Student: The target is the chemotaxis response regulator CheY from Paracoccaceae.

Target sequence: MPEDDRASDSVAFAAALTPSPDRPLRILVADDDEINRAIVTHIILERSDIQLTLVEDGRRALELAQTQRFDLLIFDLNMPHINGDRLIRHLRASQSLNSTSPMILFTAAVDASGILSGNRASALVDIVLPKPIRAASFLDAVGRLTGR

Starting minibinder: SKPLKDMNADELIVKLLALLKAAKEAKKNGDDKSEYRKEYEEAKAVVEKKIPSFTKAEAKIVKFLLERIKKALQ

The two are predicted to dock like this:
Amino acid sequence: MPEDDRASDSVAFAAALTPSPDRPLRILVADDDEINRAIVTHIILERSDIQLTLVEDGRRALELAQTQRFDLLIFDLNMPHINGDRLIRHLRASQSLNSTSPMILFTAAVDASGILSGNRASALVDIVLPKPIRAASFLDAVGRLTGR
Amino acid sequence: SKPLKDMNADELIVKLLALLKAAKEAKKNGDDKSEYRKEYEEAKAVVEKKIPSFTKAEAKIVKFLLERIKKALQ
């Protein structure tokens, strides 16, 4: 359901689609590991220009991304209920508010042969980042994809 | 392996994450944690000396990880 308490759907919809430098970046992060969520929180908390929505599973992430536009979506590949691969495909292939939103996929490195680049969801996202989460790489990716 | 004193913030974060995983597993299994307590004290000492050189985000992350490791070793 929309969270907007205003009567005008067109104003709320336009704001969700067009980020501006005078409003916070709206970033959705989904990762089922509490340590990873805490790391992201600490990296971003100093950024007063970011409004962080942090969830622990893909079902909740899908619910939010179907009802709110985000300036950036960041997903862990492996999440309960709906994994990141399925979530990304759904958001890209549908008439969703986030079908063209920038996306980062976090994935665990297992070897150099393909896991960092080799799942089908990686072709649908803008940046794939390896775990463990590195503050400099994370902030660089945010800046590249949002212009901030 | 590389001595802790020579690691940058990213390398220390990786090391602390590995220690946290090991400490949680030892707690779950009822294993002896004395070696992990030694590793924790060594890592804490190194991190505390290096924190002035870390970014604000890096410092917060390492402090958070040290606290979680401490709790797992209790």

Tutor: Every structure and outcome here is a computed prediction, unconfirmed by experiment.

Student: Is it correct that mutating the binder's leucine 17 to glutamine improves predicted binding?

Tutor: Correct, and this becomes the parent sequence. Leu17, in the first helix, packs against the target's Ile39 and Pro132. Gln17 gives up Pro132 but keeps Ile39 and hydrogen bonds to the target's Ile133 backbone. Its amide probably suits this exposed loop backbone better than pure hydrocarbon does.

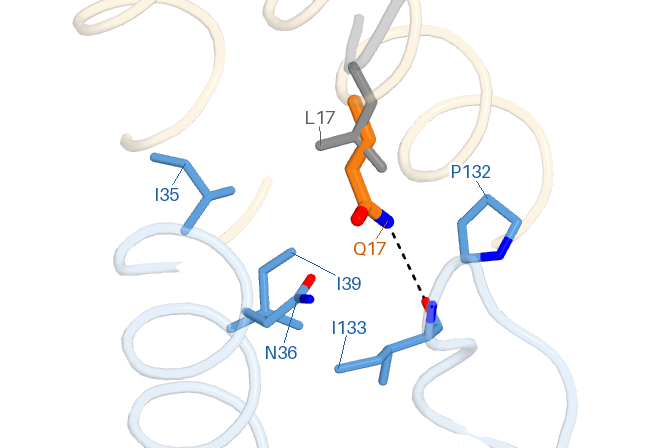
Leucine 17 to glutamine near Ile39, Pro132 and Ile133, with the old side chain gray, the new orange and target residues blue. Each close-up shows one of several predicted models, with close polar atoms joined by dashes; only those that persist from model to model count as bonds in the text.

Student: Would glutamine 17 to lysine with lysine 24 to arginine bind better or worse?

Tutor: Much worse, by prediction, with no reliable placement on the target. Lys24 only grazes the target's Ile35, so replacing Gln17's amide with a positive charge is the likelier cause, though neither mutation is isolated.

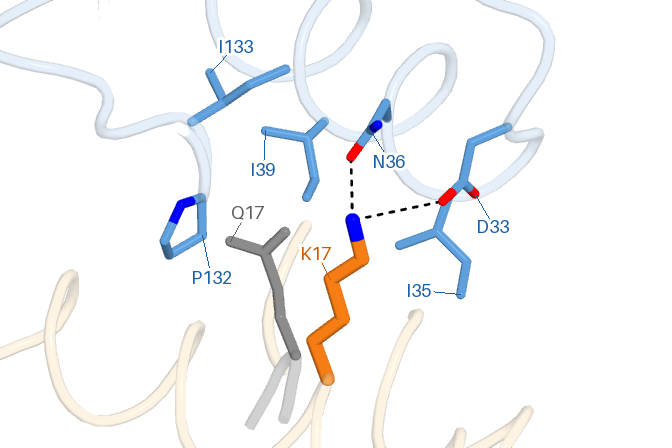
Glutamine 17 to lysine near the target's Ile39, Pro132 and Ile133.

Student: What is the impact of leucine 65 to methionine?

Tutor: Predicted binding strength falls sharply, and the complex becomes uncertain. Leu65, in the third helix, hardly reaches the target's Ile35, so contacts don't explain this. It may support the binder's own fold.

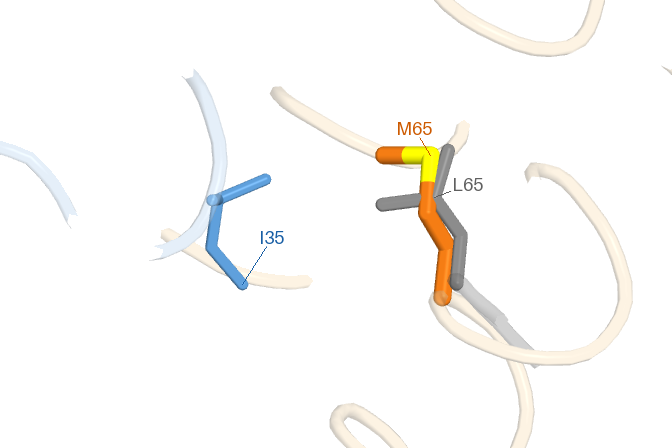
Leucine 65 to methionine near the target's Ile35.

Student: Where does isoleucine 13 to leucine with leucine 65 to valine stand?

Tutor: Far behind the parent sequence in the predictions, without a dependable binding mode. Ile13 just brushes the target's Ile133, and Leu65 is equally marginal. Both mutations alter side-chain branching, which might disturb packing between the binder's helices.

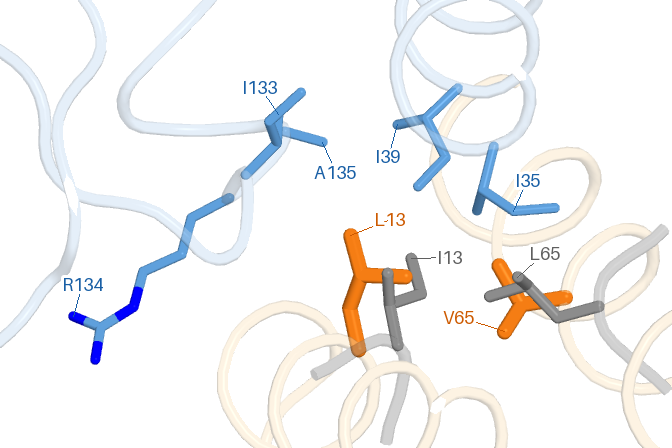
Isoleucine 13 to leucine and leucine 65 to valine near the target's Ile35 and Ile133.

Student: Is alanine 43 to valine with alanine 57 to aspartate likely to gain or lose affinity?

Tutor: It is expected to lose a great deal, and no clear complex emerges. The binder's Ala43, in the second helix, has no consistent target contact, while Ala57 rests on the target's Ile43. A carboxylate beside that hydrophobic residue is plausibly costly, though valine could contribute.

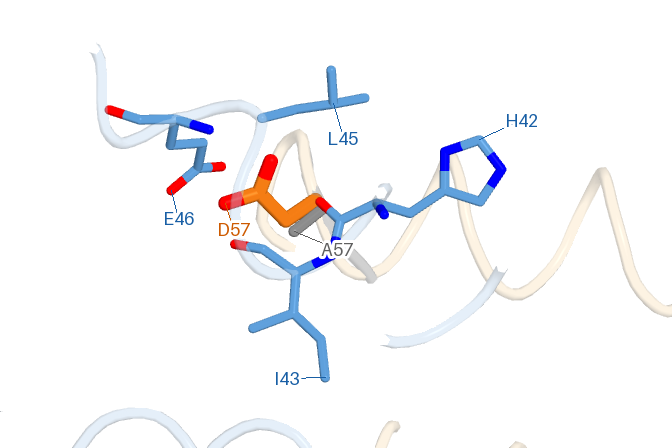
Alanine 57 to aspartate, overlaid on the parent's pose, near the target's Ile43 and Glu46.

Student: How would binding shift with aspartate 10 to glutamate and glutamine 17 to serine?

Tutor: It is predicted to weaken. Asp10's hydrogen bond to the target's Ala135 backbone gives way to a glancing touch. Ser17 loses the target's Ile39 and Ile133, meeting Ile35 instead, perhaps because it is too short. The binder shifts, and a new salt bridge from its Lys21 to the target's Asp33 evidently doesn't compensate.

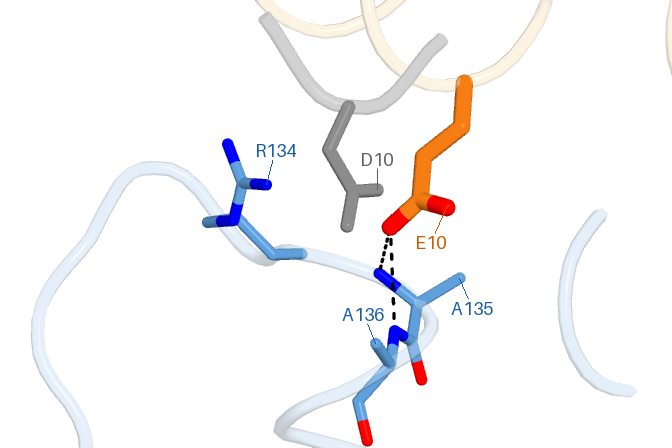
Aspartate 10 to glutamate near the target's Arg134 and Ala135.

Student: Does alanine 57 to isoleucine with lysine 60 to arginine outperform the parent sequence?

Tutor: It does in the predictions, and both mutations carry forward. Ile57 offers the target's Ile43 a larger hydrophobic partner. Lys60 only packs against the target's His42 and Leu45, whereas Arg60 keeps Leu45, hydrogen bonds to the His42 backbone and forms a salt bridge with Glu46. Arginine's broad charged tip suits such double duty, though either mutation could supply the gain.

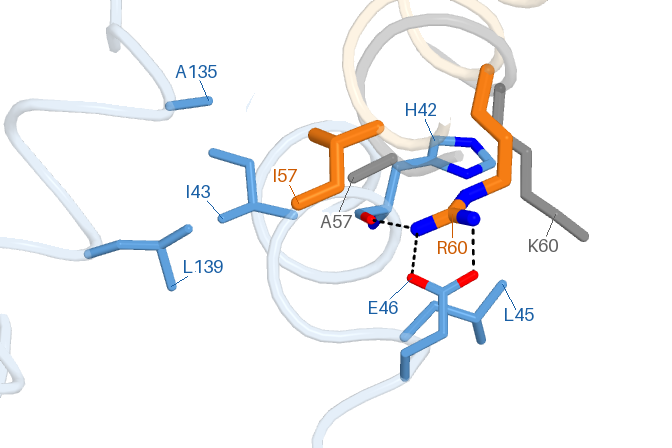
Alanine 57 to isoleucine and lysine 60 to arginine near the target's His42, Ile43, Leu45 and Glu46.

Student: I'm considering aspartate 10 to glutamine with phenylalanine 64 to valine. Better or worse?

Tutor: Computed binding is far worse. Neutral Gln10 loses the salt bridge that Asp10 makes in this parent to the target's Arg134. Phe64 spans the target's Ile35, Ala38 and His42, while the smaller valine reaches only Ile35. The binder also repositions, losing the contact of Ile57 with the target's Ile43 and Arg60's backbone hydrogen bond.

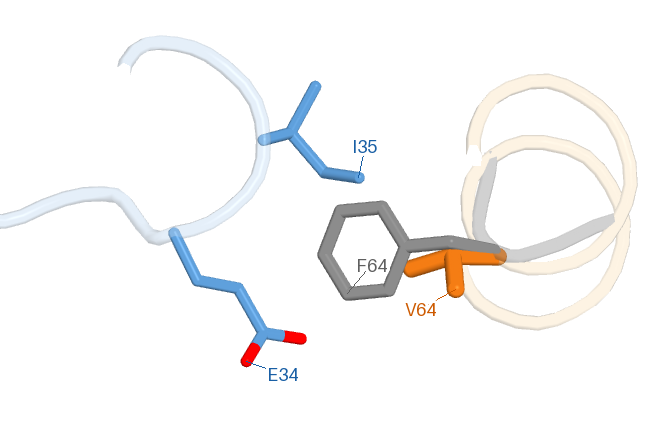
Phenylalanine 64 to valine, with the old binder overlaid on the new pose, near the target's Glu34 and Ile35.

Student: What do aspartate 10 to glutamate and isoleucine 61 to leucine do?

Tutor: Predicted binding strength increases, making this the parent sequence. Glu10 packs against the target's Arg134 in place of the salt bridge. Ile61 touches the target's Ile39, and Leu61, branching farther out, adds His42. Since Glu10 appears in both this gain and the earlier loss, serine looks the likelier culprit there.

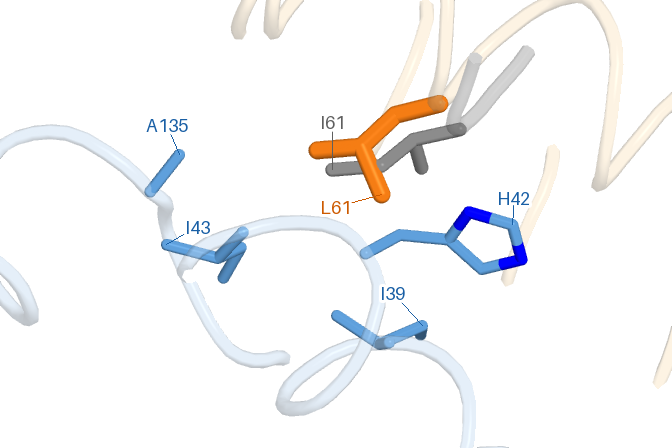
Isoleucine 61 to leucine near the target's Ile39, His42 and Ile43.

Student: Where does glutamate 10 to aspartate with glutamine 17 to aspartate rank?

Tutor: Far behind, with no convincing predicted complex. Earlier parents tolerate Asp10, which points to Asp17. It is shorter than glutamine, brings charge beside the target's Ile39 and Pro132, and lacks an amide to donate a hydrogen bond.

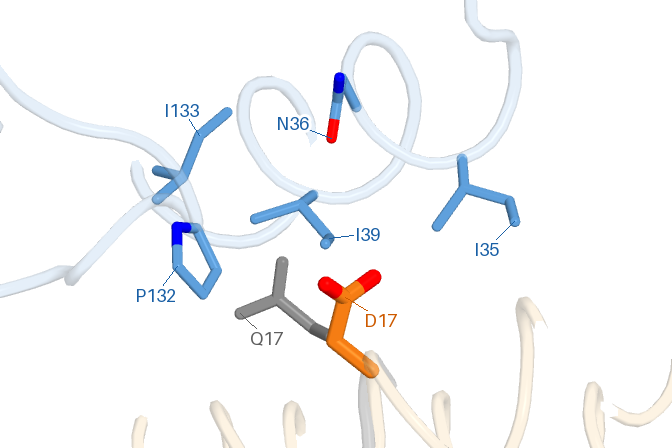
Glutamine 17 to aspartate, overlaid on the parent's pose, near the target's Ile39, Pro132 and Ile133.

Student: Would glutamate 10 to arginine with valine 14 to isoleucine gain or lose affinity?

Tutor: A large loss is predicted, and the binder finds no trustworthy position. Both original residues lie against the target's Arg134, with Val14 also on Pro132. Arg10 could repel that arginine, or Ile14 could crowd the loop.

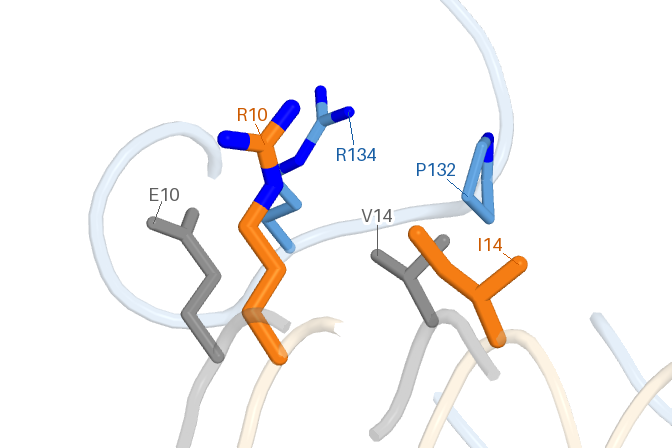
Glutamate 10 to arginine and valine 14 to isoleucine near the target's Pro132 and Arg134.

Student: How would binding shift with leucine 16 to methionine and alanine 18 to isoleucine?

Tutor: It is predicted to strengthen, and both join the parent sequence. Position 16 has no lasting target contact with either side chain. Ala18 has none either, but Ile18 reaches the target's Pro132. Covering that nonpolar ring may explain the gain, although Met16 could help indirectly.

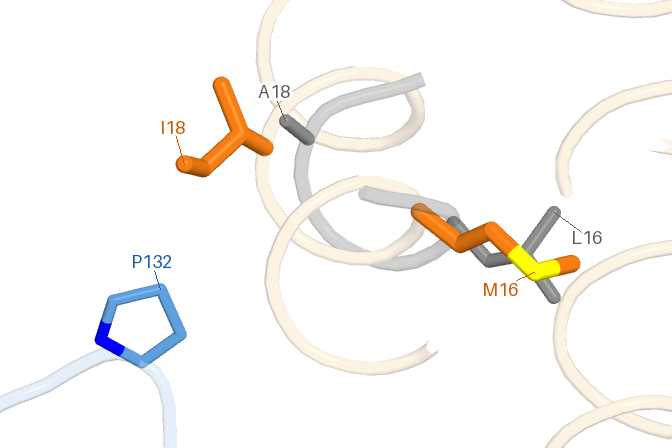
Alanine 18 to isoleucine and leucine 16 to methionine, with the target's Pro132.

Student: Is it correct that isoleucine 18 to methionine outperforms the parent sequence?

Tutor: No, predicted performance is on par, so Ile18 stays. Both side chains rest on the target's Pro132, suggesting that hydrophobic reach matters more here than exact shape.

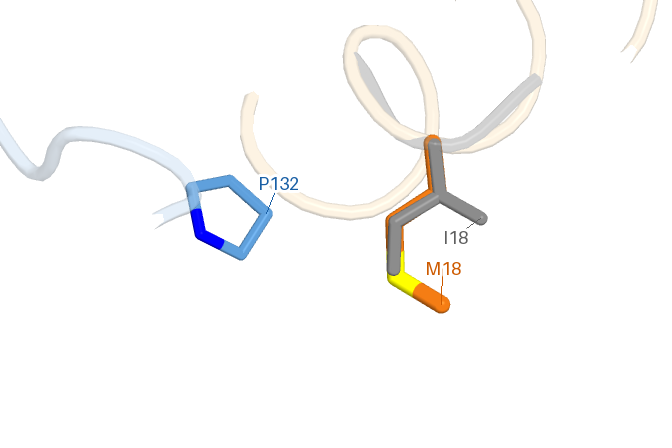
Isoleucine 18 to methionine beside the target's Pro132.

Student: Is glutamate 10 to tyrosine with glutamine 17 to methionine better or worse?

Tutor: Modelled binding is much worse, with the arrangement unresolved. Tyrosine removes the negative charge near the target's Arg134, and methionine cannot reproduce Gln17's hydrogen bond. Yet the starting Leu17 binds in a defined pose without that bond in the predictions, so Tyr10 may well contribute.

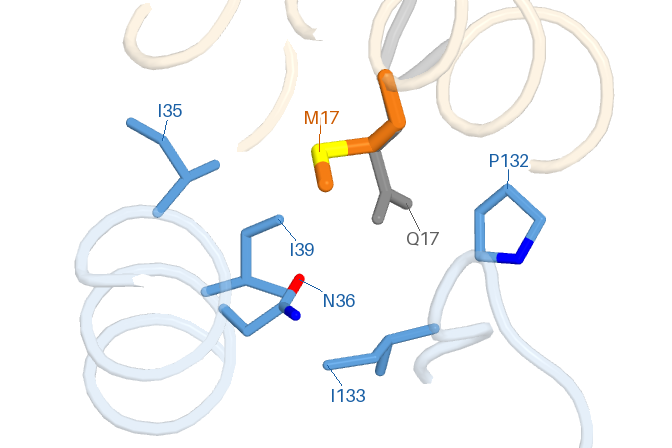
Glutamine 17 to methionine, overlaid on the parent's pose, near the target's Ile39, Pro132 and Ile133.

Student: What is the impact of arginine 60 to tryptophan with arginine 68 to asparagine?

Tutor: Predicted binding strength decreases. Trp60 still packs on the target's His42, but loses the backbone hydrogen bond, Leu45 and the Glu46 salt bridge. Asn68 retains the target's Ile35 but loses the salt bridge to Glu34. Packing apparently cannot replace the charge pairs at the two ends of this target helix.

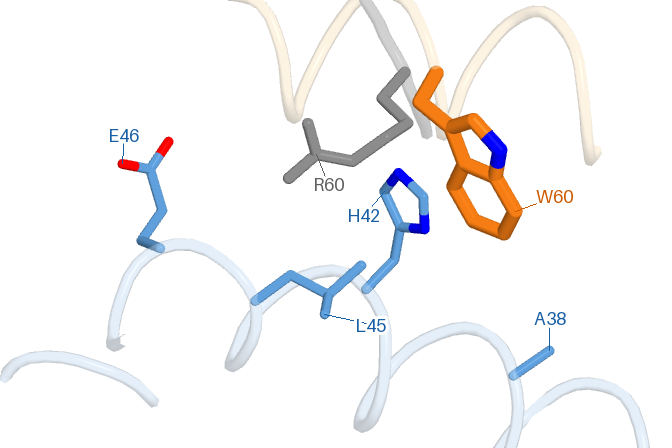
Arginine 60 to tryptophan near the target's His42, Leu45 and Glu46.

Student: Where does leucine 61 to methionine with arginine 68 to phenylalanine stand?

Tutor: Far behind the parent sequence, by prediction. Leu61 contacts the target's Ile39, His42 and Ile43, while Met61 keeps only Ile43. Phe68 loses both Glu34 and Ile35 on the target. The thinner packing and the missing charge could each matter.

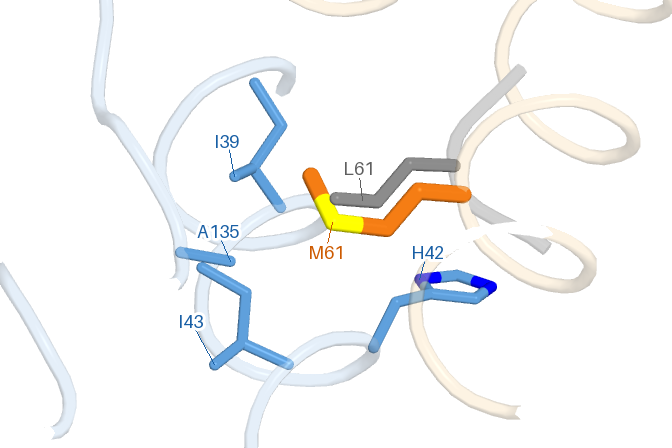
Leucine 61 to methionine near the target's Ile39, His42 and Ile43.

Student: Which design is best overall, and what does this target want?

Tutor: The best carries Glu10, Met16, Gln17, Ile18, Ile57, Arg60 and Leu61, and is predicted to bind far better than the start: SKPLKDMNAEELIVKMQILLKAAKEAKKNGDDKSEYRKEYEEAKAVVEKKIPSFTKIEARLVKFLLERIKKALQ

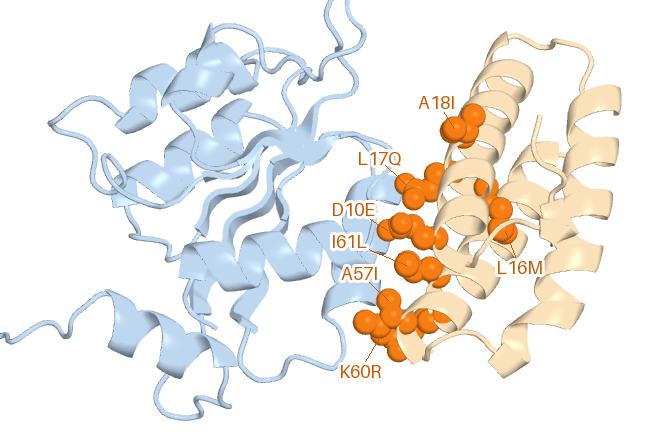
The final complex, with the target pale blue, the binder pale orange and side chains differing from the start as orange spheres.

Tutor: The predictions favor hydrophobic cover along the target helix bearing Ile35, Ala38, Ile39, His42 and Ile43, supplied by the binder's Leu20, Ile57, Leu61 and aromatic Phe64. Positive charges flank it, with the binder's Lys24 and Arg68 pairing with the target's Glu34, and Arg60 with Glu46.

Against the target's loop from Pro132 to Arg134, they favor an acidic residue at binder position 10, valine at 14, glutamine at 17 for the backbone hydrogen bond, and isoleucine or methionine at 18.

They disfavor replacing Leu65, despite its minimal contact. Variants with charge at 17, aspartate at 57, a nonacidic residue at 10, a small residue at 64 or neutral replacements for the two arginines also fare poorly, though those lessons come from paired mutations and are less certain.